Biochemist: An isoleucine on one of the target's strands lies in the middle of this site, within reach of two binder helices. The target is a bacterial protein of the pyridoxamine 5'-phosphate oxidase family.

Target sequence: MMNLENYFTETKGTGIIASANREGEVNTAIFSRPHIAADGTMVFIMGDNRTHANLQANPHASFLFMEAAPGYRGSRFYLTKIAEEENDELVRELCRRCKEVNNPDSMRKRYVVYFYINKQLPLIGTEE

Starting minibinder: NEEEERERRALERIKRLLARFIVKEVEKGLNGGPDPEVLEGLRERFLRRIANSESAEEAVEVYLEFQRELRAIAEASQ

Folding the sequences together gives this model.
């Protein structure tokens, strides 16, 4: 069994979250590598963006992570949003490691969003 | 066997996680407008339902139902 906390700490790549509004209109957006909390949740920092808005009405998401290496290595994750909070201290702690992709406007609202991982699949070759 | 025990541990981990969030969300509501007795009843009922869940999928569905009921209570108290 892979330790996801170490994996995302040590492995560079591109992460994309797919979300949908209540009507099922799909959005995709790039996110920095998530953090894996001790309780096993996958944690992302989000601003006031379409992904966050979609998740207010529809808690289901998919996270695709493609490693920065040849061969299309990586994983797909089925996610369910279960909680969020506004916590500036935690945002600063977590953003220290993903500053490259974050919006430089530090005065905008930021949410710490917690996801249950329903399922993990390889990036290539596995359906469902 | 090891696989069954691993699945049982994973289920218990998710139950503990969801229970923690139920407590946290009710605590936030207690500082708002809804009747504390209603919120405490909701917490007690859903903590019990989480504990009785037999799979991670069931537990998450119960939790989503909790969130819907909590939202309805908050909206009714405006």
């Amino acid at each position: 069994m892979m330790n996801l906390e170490n994996y995302f700490t040590e492995t560079k790549g591109t992460g994309i979250i797919a979300s949908a509004n209540r009507e099922g209109e799909v959005n995709t957006a790039i996110f920095s590598r998530p953090h894996i909390a001790a309780d096993g949740t996958m944690v992302f920092i989000m601003g006031d963006n379409r992904t966050h808005a979609n998740l207010q009405a529809n808690p289901h998401a998919s996270f695709l992570f493609m490693e920065a290496a040849p061969g299309y290595r990586g994983s797909r994750f089925y996610l369910t949003k279960i909680a969020e909070e506004e916590n500036d201290e935690l945002v600063r702690e977590l953003c220290r490691r993903c500053k490259e992709v974050n919006n430089p406007d530090s005065m905008r609202k930021r949410y710490v969003v917690y996801f249950y991982i329903n399922k993990q699949l390889p990036l290539i070759g596995t359906e469902e | 066997n090891e696989e069954e025990e691993r699945e049982r541990r994973a289920l218990e981990r998710i139950k503990r996680l969801l229970a923690r969030f139920i407590v946290k969300e009710v605590e936030k509501g207690l500082n708002g407008g809804p009747d504390p007795e209603v919120l405490e009843g909701l917490r007690e009922r859903f903590l019990r339902r989480i504990a009785n869940s037999e799979s991670a999928e069931e537990a998450v569905e119960v939790y989503l139902e909790f969130q819907r009921e909590l939202r309805a209570i908050a909206e009714a108290s405006q």

How do they meet?

Structural biologist: Every structure and binding effect here comes from computation, and none from measurement. That isoleucine is the target's I82. On binder helix 1, L18 and F21 rest against it, I14 meets the target's Y116 and L17 its D39. On helix 3, Y63 touches I82 and Q67 hydrogen-bonds to its backbone, while V60 and L64 cover the target's T80, Y116 and P59. Each step changes the binder and is compared with the template, the best design so far.

Biochemist: What does F21Y do?

Structural biologist: Predicted affinity is much higher. The helix 1 phenylalanine lies against the target's I82, A83 and Y114. Tyrosine gives up Y114 but keeps I82 and A83, and adds a hydrogen bond to the target's D39. A ring tipped with a hydroxyl seems well suited to a hydrophobic patch with a polar rim. This becomes the template.

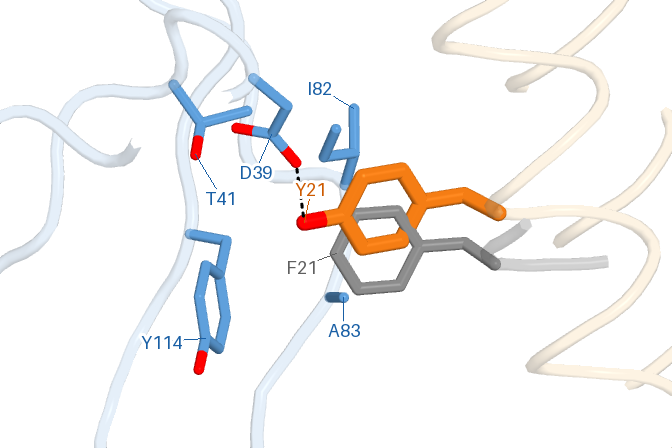
F21Y near the target's D39, I82, A83 and Y114, with the old side chain gray, the new one orange and target residues blue. These views use one predicted model apiece and draw its polar contacts as dashes; the discussion ignores those that don't recur across predictions.

Biochemist: And A10Q, earlier in helix 1?

Structural biologist: Predicted affinity is essentially unchanged. Neither alanine nor glutamine makes lasting contact with the target, so the added amide has no evident partner. A10 stays.

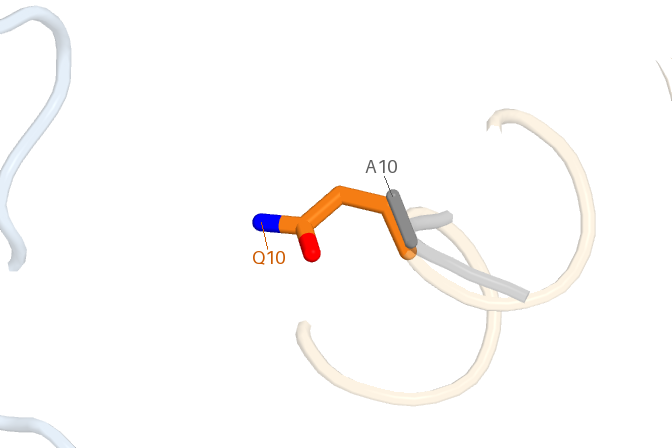
A10Q, with no target residue near enough to be drawn.

Biochemist: What about Y21K?

Structural biologist: That gives far lower predicted affinity, and the binder cannot be placed reliably. Lysine might in principle pair with the target's D39, but it probably cannot replace a broad ring over I82 and A83. The template keeps Y21.

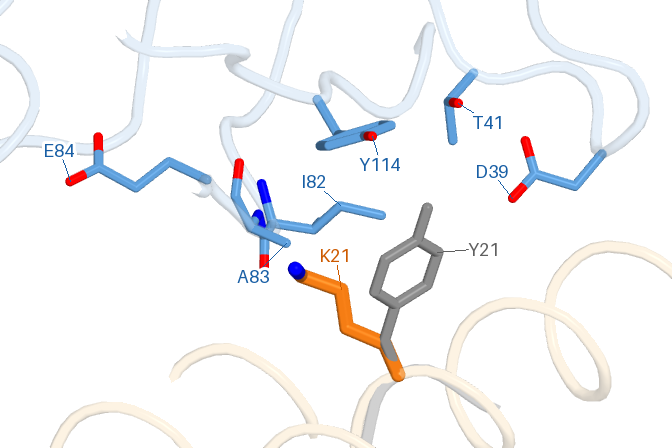
Y21K overlaid on the template's pose, near the target's D39, I82 and A83.

Biochemist: Suppose L17E and R20L come together on helix 1.

Structural biologist: Predicted affinity is much lower, and the binder docks differently. In the template, L17 touches the target's D39, T41 and I82, and R20 forms a salt bridge with D39. E17 finds no stable partner, while L20 lies against D39, I82 and Y116. Trading a positive charge for a negative one near an aspartate looks unfavorable, though the two changes can't be judged separately. Neither is kept.

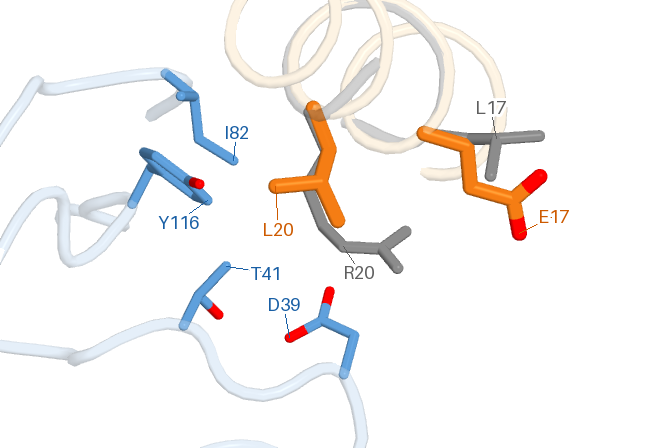
L17E and R20L near the target's D39, T41, I82 and Y116, with the old binder laid onto the new pose.

Biochemist: On helix 3, how do V60N and Y63F fare?

Structural biologist: They leave predicted affinity far lower, with no trustworthy placement. V60 covers the target's T80 and Y116, where a polar amide may be hard to bury. The template's Y63 touches I82 and hydrogen-bonds to its backbone, a bond the phenylalanine ring cannot make. Either could matter, and both are dropped.

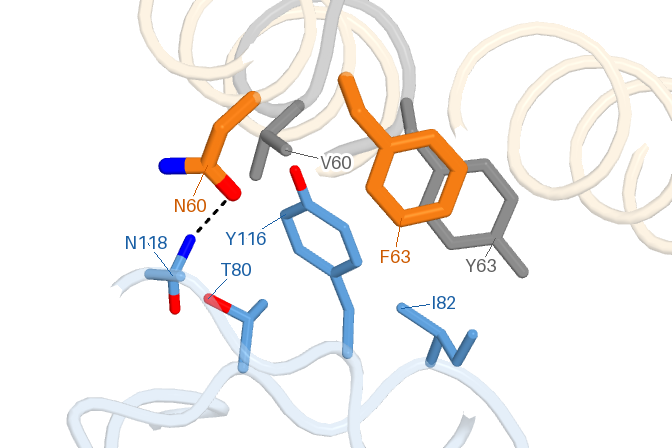
V60N and Y63F beside the target's T80, I82 and Y116.

Biochemist: What happens with L17D and R20M?

Structural biologist: Predicted affinity is sharply lower, and the docking is uncertain. Aspartate would put a short, charged side chain where leucine meets the target's D39, T41 and I82, and methionine cannot keep the salt bridge to D39. Charge repulsion is a plausible factor. The template stands.

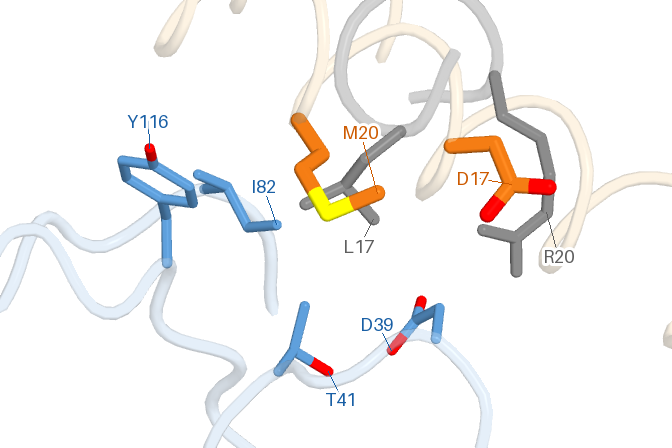
L17D and R20M beside the target's D39, T41 and I82.

Biochemist: And Y21L with Y63F?

Structural biologist: Predicted affinity is lower. L21 still touches the target's I82 and A83, and F63 still touches I82, but the hydrogen bonds to D39 and the I82 backbone disappear. The binder's L17 also loses the target's T41. Hydrophobic contact alone apparently doesn't make up for those losses, so both tyrosines stay.

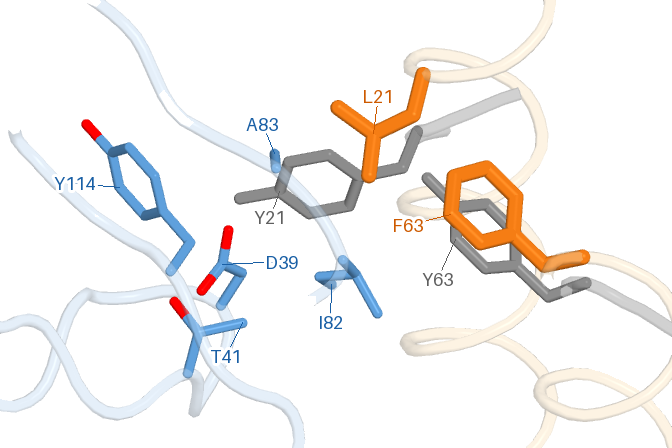
Y21L and Y63F near the target's D39, I82 and A83.

Biochemist: What does I14L do on helix 1?

Structural biologist: It yields lower predicted affinity. Both side chains lean on the target's Y116, so the contacts don't explain it. They are the same size but branch at different points, which may affect the fit. I14 is retained.

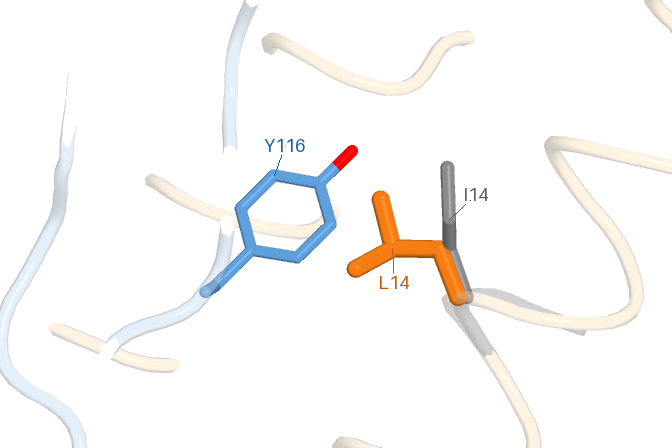
I14L next to the target's Y116.

Biochemist: How about L18K with E25L, on the same helix?

Structural biologist: Predicted affinity ends up much lower, without a dependable binding arrangement. In the template, L18 only grazes the target's I82, and E25 its A83, so those contacts explain little. A lysine charge beside the hydrophobic patch might be costly, but that is a guess. Both are discarded.

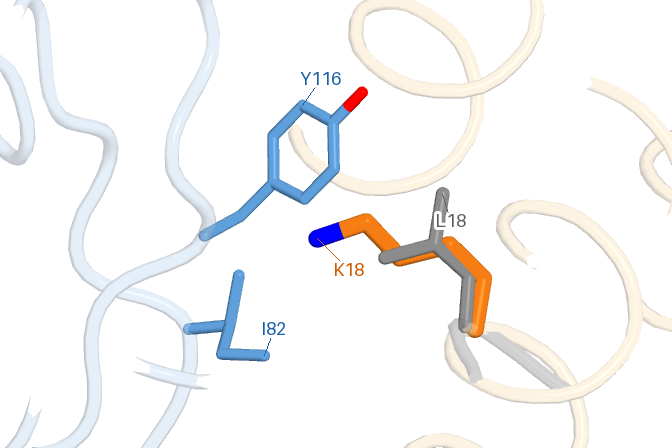
L18K overlaid on the template's pose, near the target's I82 and Y116.

Biochemist: What comes of I14F and R20Y?

Structural biologist: Far lower predicted affinity, and the binder shifts. F14 reaches the target's I82 as well as Y116, while Y20 has no lasting contact to replace arginine's salt bridge with D39. The binder's L18 gains I82 and its A56 gains Y116, but L17 loses T41, and Y21 loses both I82 and its hydrogen bond to D39. The new contacts seem a poor exchange, and the template stays.

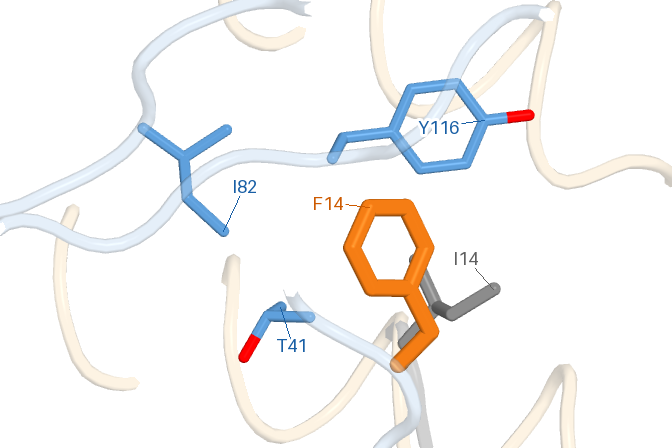
I14F near the target's T41, I82 and Y116, with the old binder laid onto the new pose.

Biochemist: And L17I together with E25R?

Structural biologist: Here predicted affinity is much lower, and no placement is convincing. Isoleucine branches close to the backbone and might fit differently against the target's D39, T41 and I82. Arginine reverses a charge at the edge, by A83. The contacts can't say which matters, and neither is carried forward.

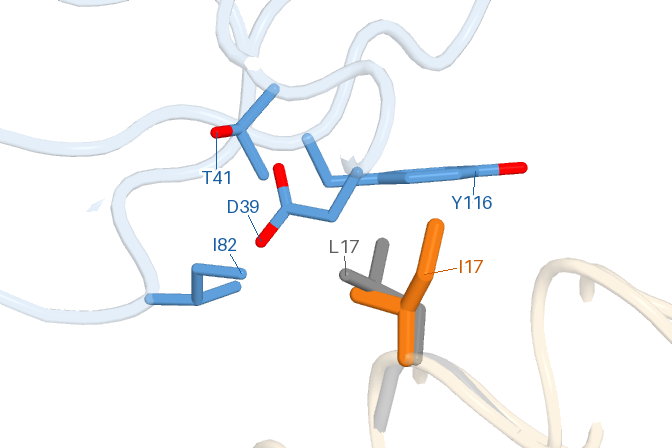
L17I overlaid on the template's pose, near the target's D39, T41 and I82.

Biochemist: What does R20E do by itself?

Structural biologist: Alone, it makes predicted affinity far lower. The salt bridge to the target's D39 is gone, and glutamate makes no steady contact in its place. Every replacement of R20 so far has removed the positive charge and fared badly, which suggests that this pose relies on it, though glutamate may add repulsion too. R20 stays.

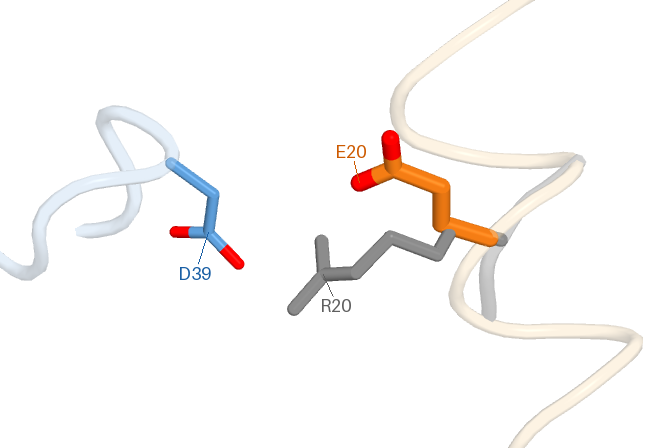
R20E beside the target's D39.

Biochemist: What about Y21R with L64N?

Structural biologist: Predicted affinity is greatly lower, and the binder's position is unresolved. Arginine removes the aromatic ring from the target's I82 and A83, while asparagine puts a polar group where leucine covers P59 and T80. Both helices plausibly lose hydrophobic support. The template is unchanged.

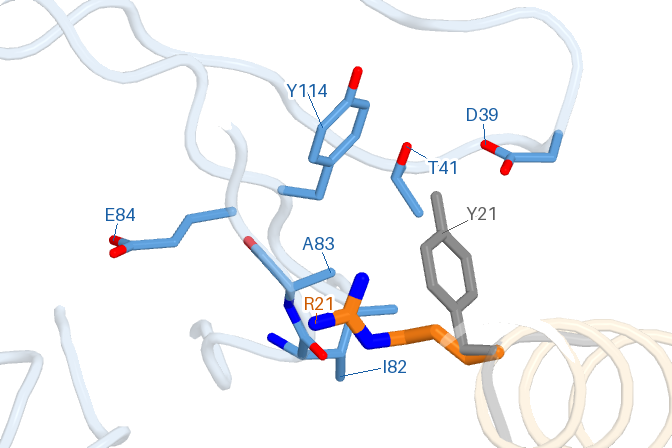
Y21R overlaid on the template's pose, near the target's D39, I82 and A83.

Biochemist: And Y63F on its own?

Structural biologist: Predicted affinity is far lower. The ring still touches the target's I82, but the backbone hydrogen bond is lost. If a ring sits here, it seems to need that hydroxyl, so Y63 remains. The drop is smaller when Y21L accompanies this change, which the contacts don't explain.

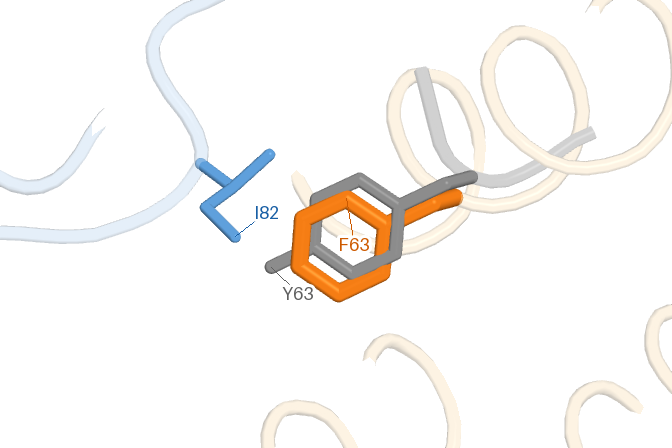
Y63F against the target's I82.

Biochemist: How does L17E do alongside Q67N?

Structural biologist: The pair has much lower predicted affinity and no reliable docking. Glutamate again brings a negative charge toward the target's D39. Asparagine is one carbon shorter than glutamine and may not reach the I82 backbone, where Q67 hydrogen-bonds. Neither explanation is isolated, and neither change is kept.

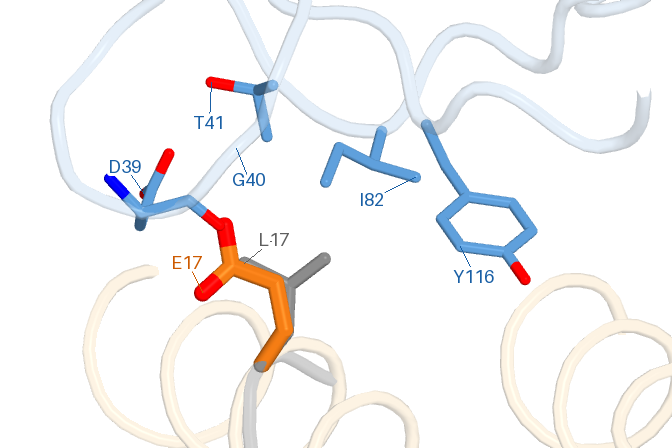
L17E overlaid on the template's pose, near the target's D39, T41 and I82.

Biochemist: What about Y21F and L64K?

Structural biologist: Predicted affinity is far lower, with the placement in doubt. Y21F undoes the first step, removing the hydroxyl that bonds to the target's D39, and that alone could account for a large loss. Lysine may also suit P59 and T80 less well than leucine. The template holds.

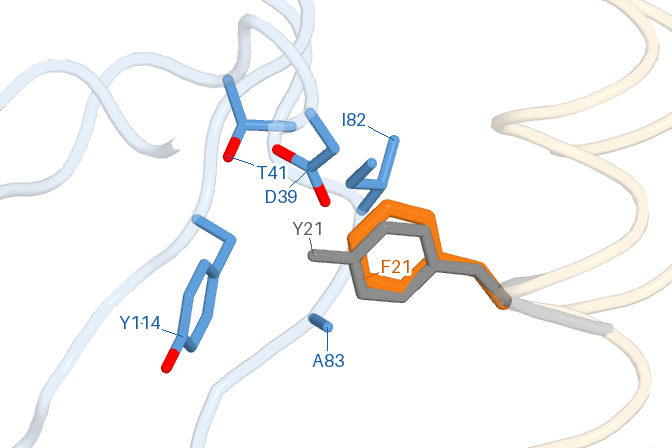
Y21F overlaid on the template's pose, near the target's D39, I82 and A83.

Biochemist: And L18M with L64V?

Structural biologist: Predicted affinity is higher. Where L18 only brushes the target's I82, the flexible methionine reaches Y116. The smaller V64 keeps P59 and lets go of T80. The binder's Q67 gains a hydrogen bond to the backbone of the target's K81, and its R71 gains one to the backbone of Q56. Helix 3 may be settling more snugly, though neither change can take the credit alone. Both enter the template.

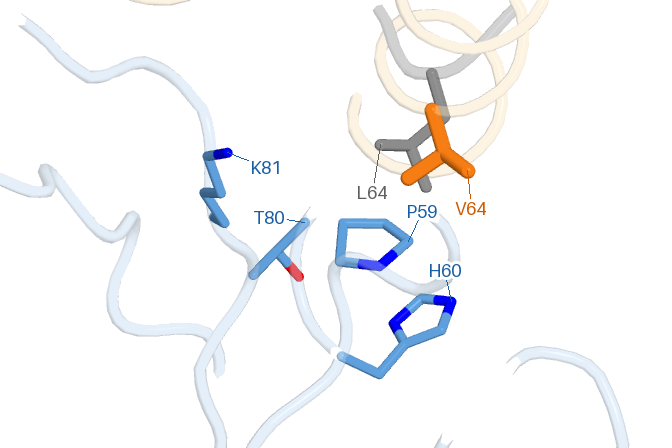
L64V near the target's P59, H60, T80 and K81.

Biochemist: What do Y63A and Q67T do?

Structural biologist: They give higher predicted affinity, and the binder shifts. A63 still touches the target's I82 but has no hydrogen bond to it. T67 rests on A57 and P59, in place of glutamine's bond to the K81 backbone. On helix 1, R13 gains the target's D39 and I14 gains D39 and T41, while L17 leaves D39, T41 and Y116.

So the tyrosine's hydrogen bond is dispensable in this setting. Two smaller side chains may allow a fit that the bulky F63 does not, although their separate effects are unknown. This is the new template.

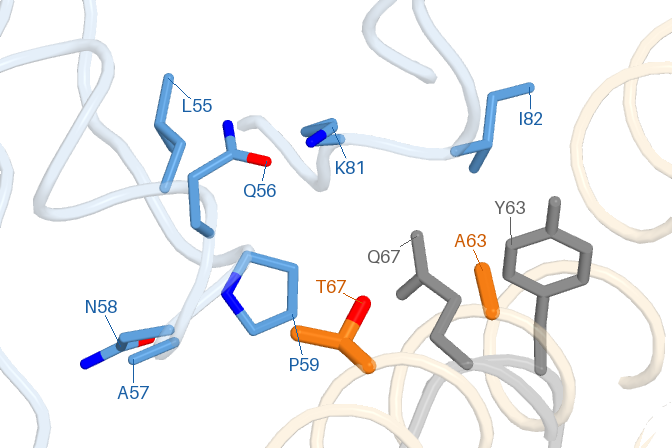
Y63A and Q67T near the target's A57, P59, K81 and I82.

Biochemist: And R71L, further along helix 3?

Structural biologist: Predicted affinity stays about the same. Arginine and leucine both lie against the target's A57, so the charge appears to matter little here. R71 is left in place.

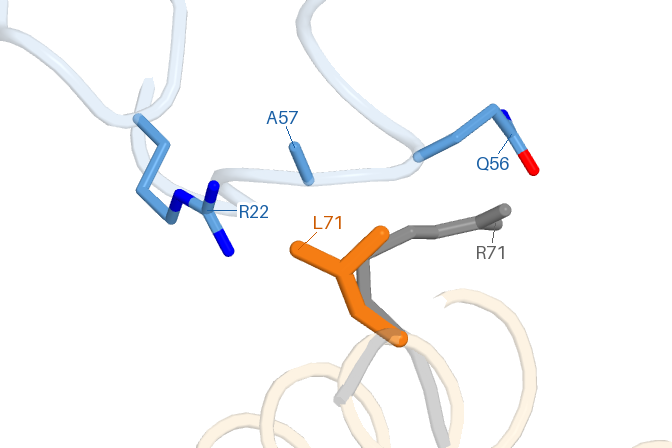
R71L near the target's R22, Q56 and A57.

Biochemist: Which design is best overall?

Structural biologist: The one carrying F21Y, L18M, L64V, Y63A and Q67T. Its predicted affinity is far higher than the starting design's, and its interface is modelled with confidence.

Final sequence: NEEEERERRALERIKRLMARYIVKEVEKGLNGGPDPEVLEGLRERFLRRIANSESAEEAVEVAVEFTRELRAIAEASQ

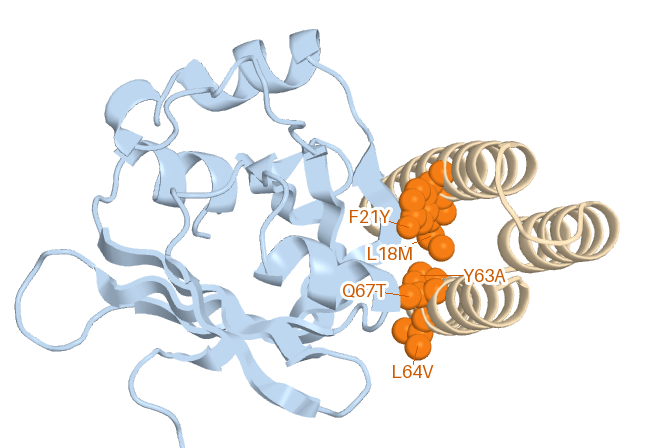
The whole final complex, with the target pale blue, the binder pale orange and side chains that differ from the start as orange spheres.

Biochemist: So what does this target want from a binder?

Structural biologist: The predictions favor a hydrophobic cover over the target's I82, supplied here by the binder's I14, M18, Y21 and A63, with L17 against the target's A83 and Y114. Tyrosine is the best residue tried at binder position 21, offering both a ring and a hydrogen bond, which in the final pose goes to the target's K81 instead of D39.

On helix 3 they favor compact side chains: A56 and V60 against the target's Y116, V64 and T67 against its P59, and alanine at 63 when paired with threonine at 67. At the edges, the binder's K28 and E75 form salt bridges with the target's E86 and R22, though neither is varied. Positions 10 and 71 tolerate the changes tried.

The predictions disfavor lysine at 21, leucine at 14 and phenylalanine at 63. They also disfavor acidic residues near the target's D39, most clearly at binder position 20, although R20's salt bridge belongs to the earlier pose. Polar or charged replacements at 17, 18, 60 and 64 also look best avoided, with the caution that each appears only alongside another change.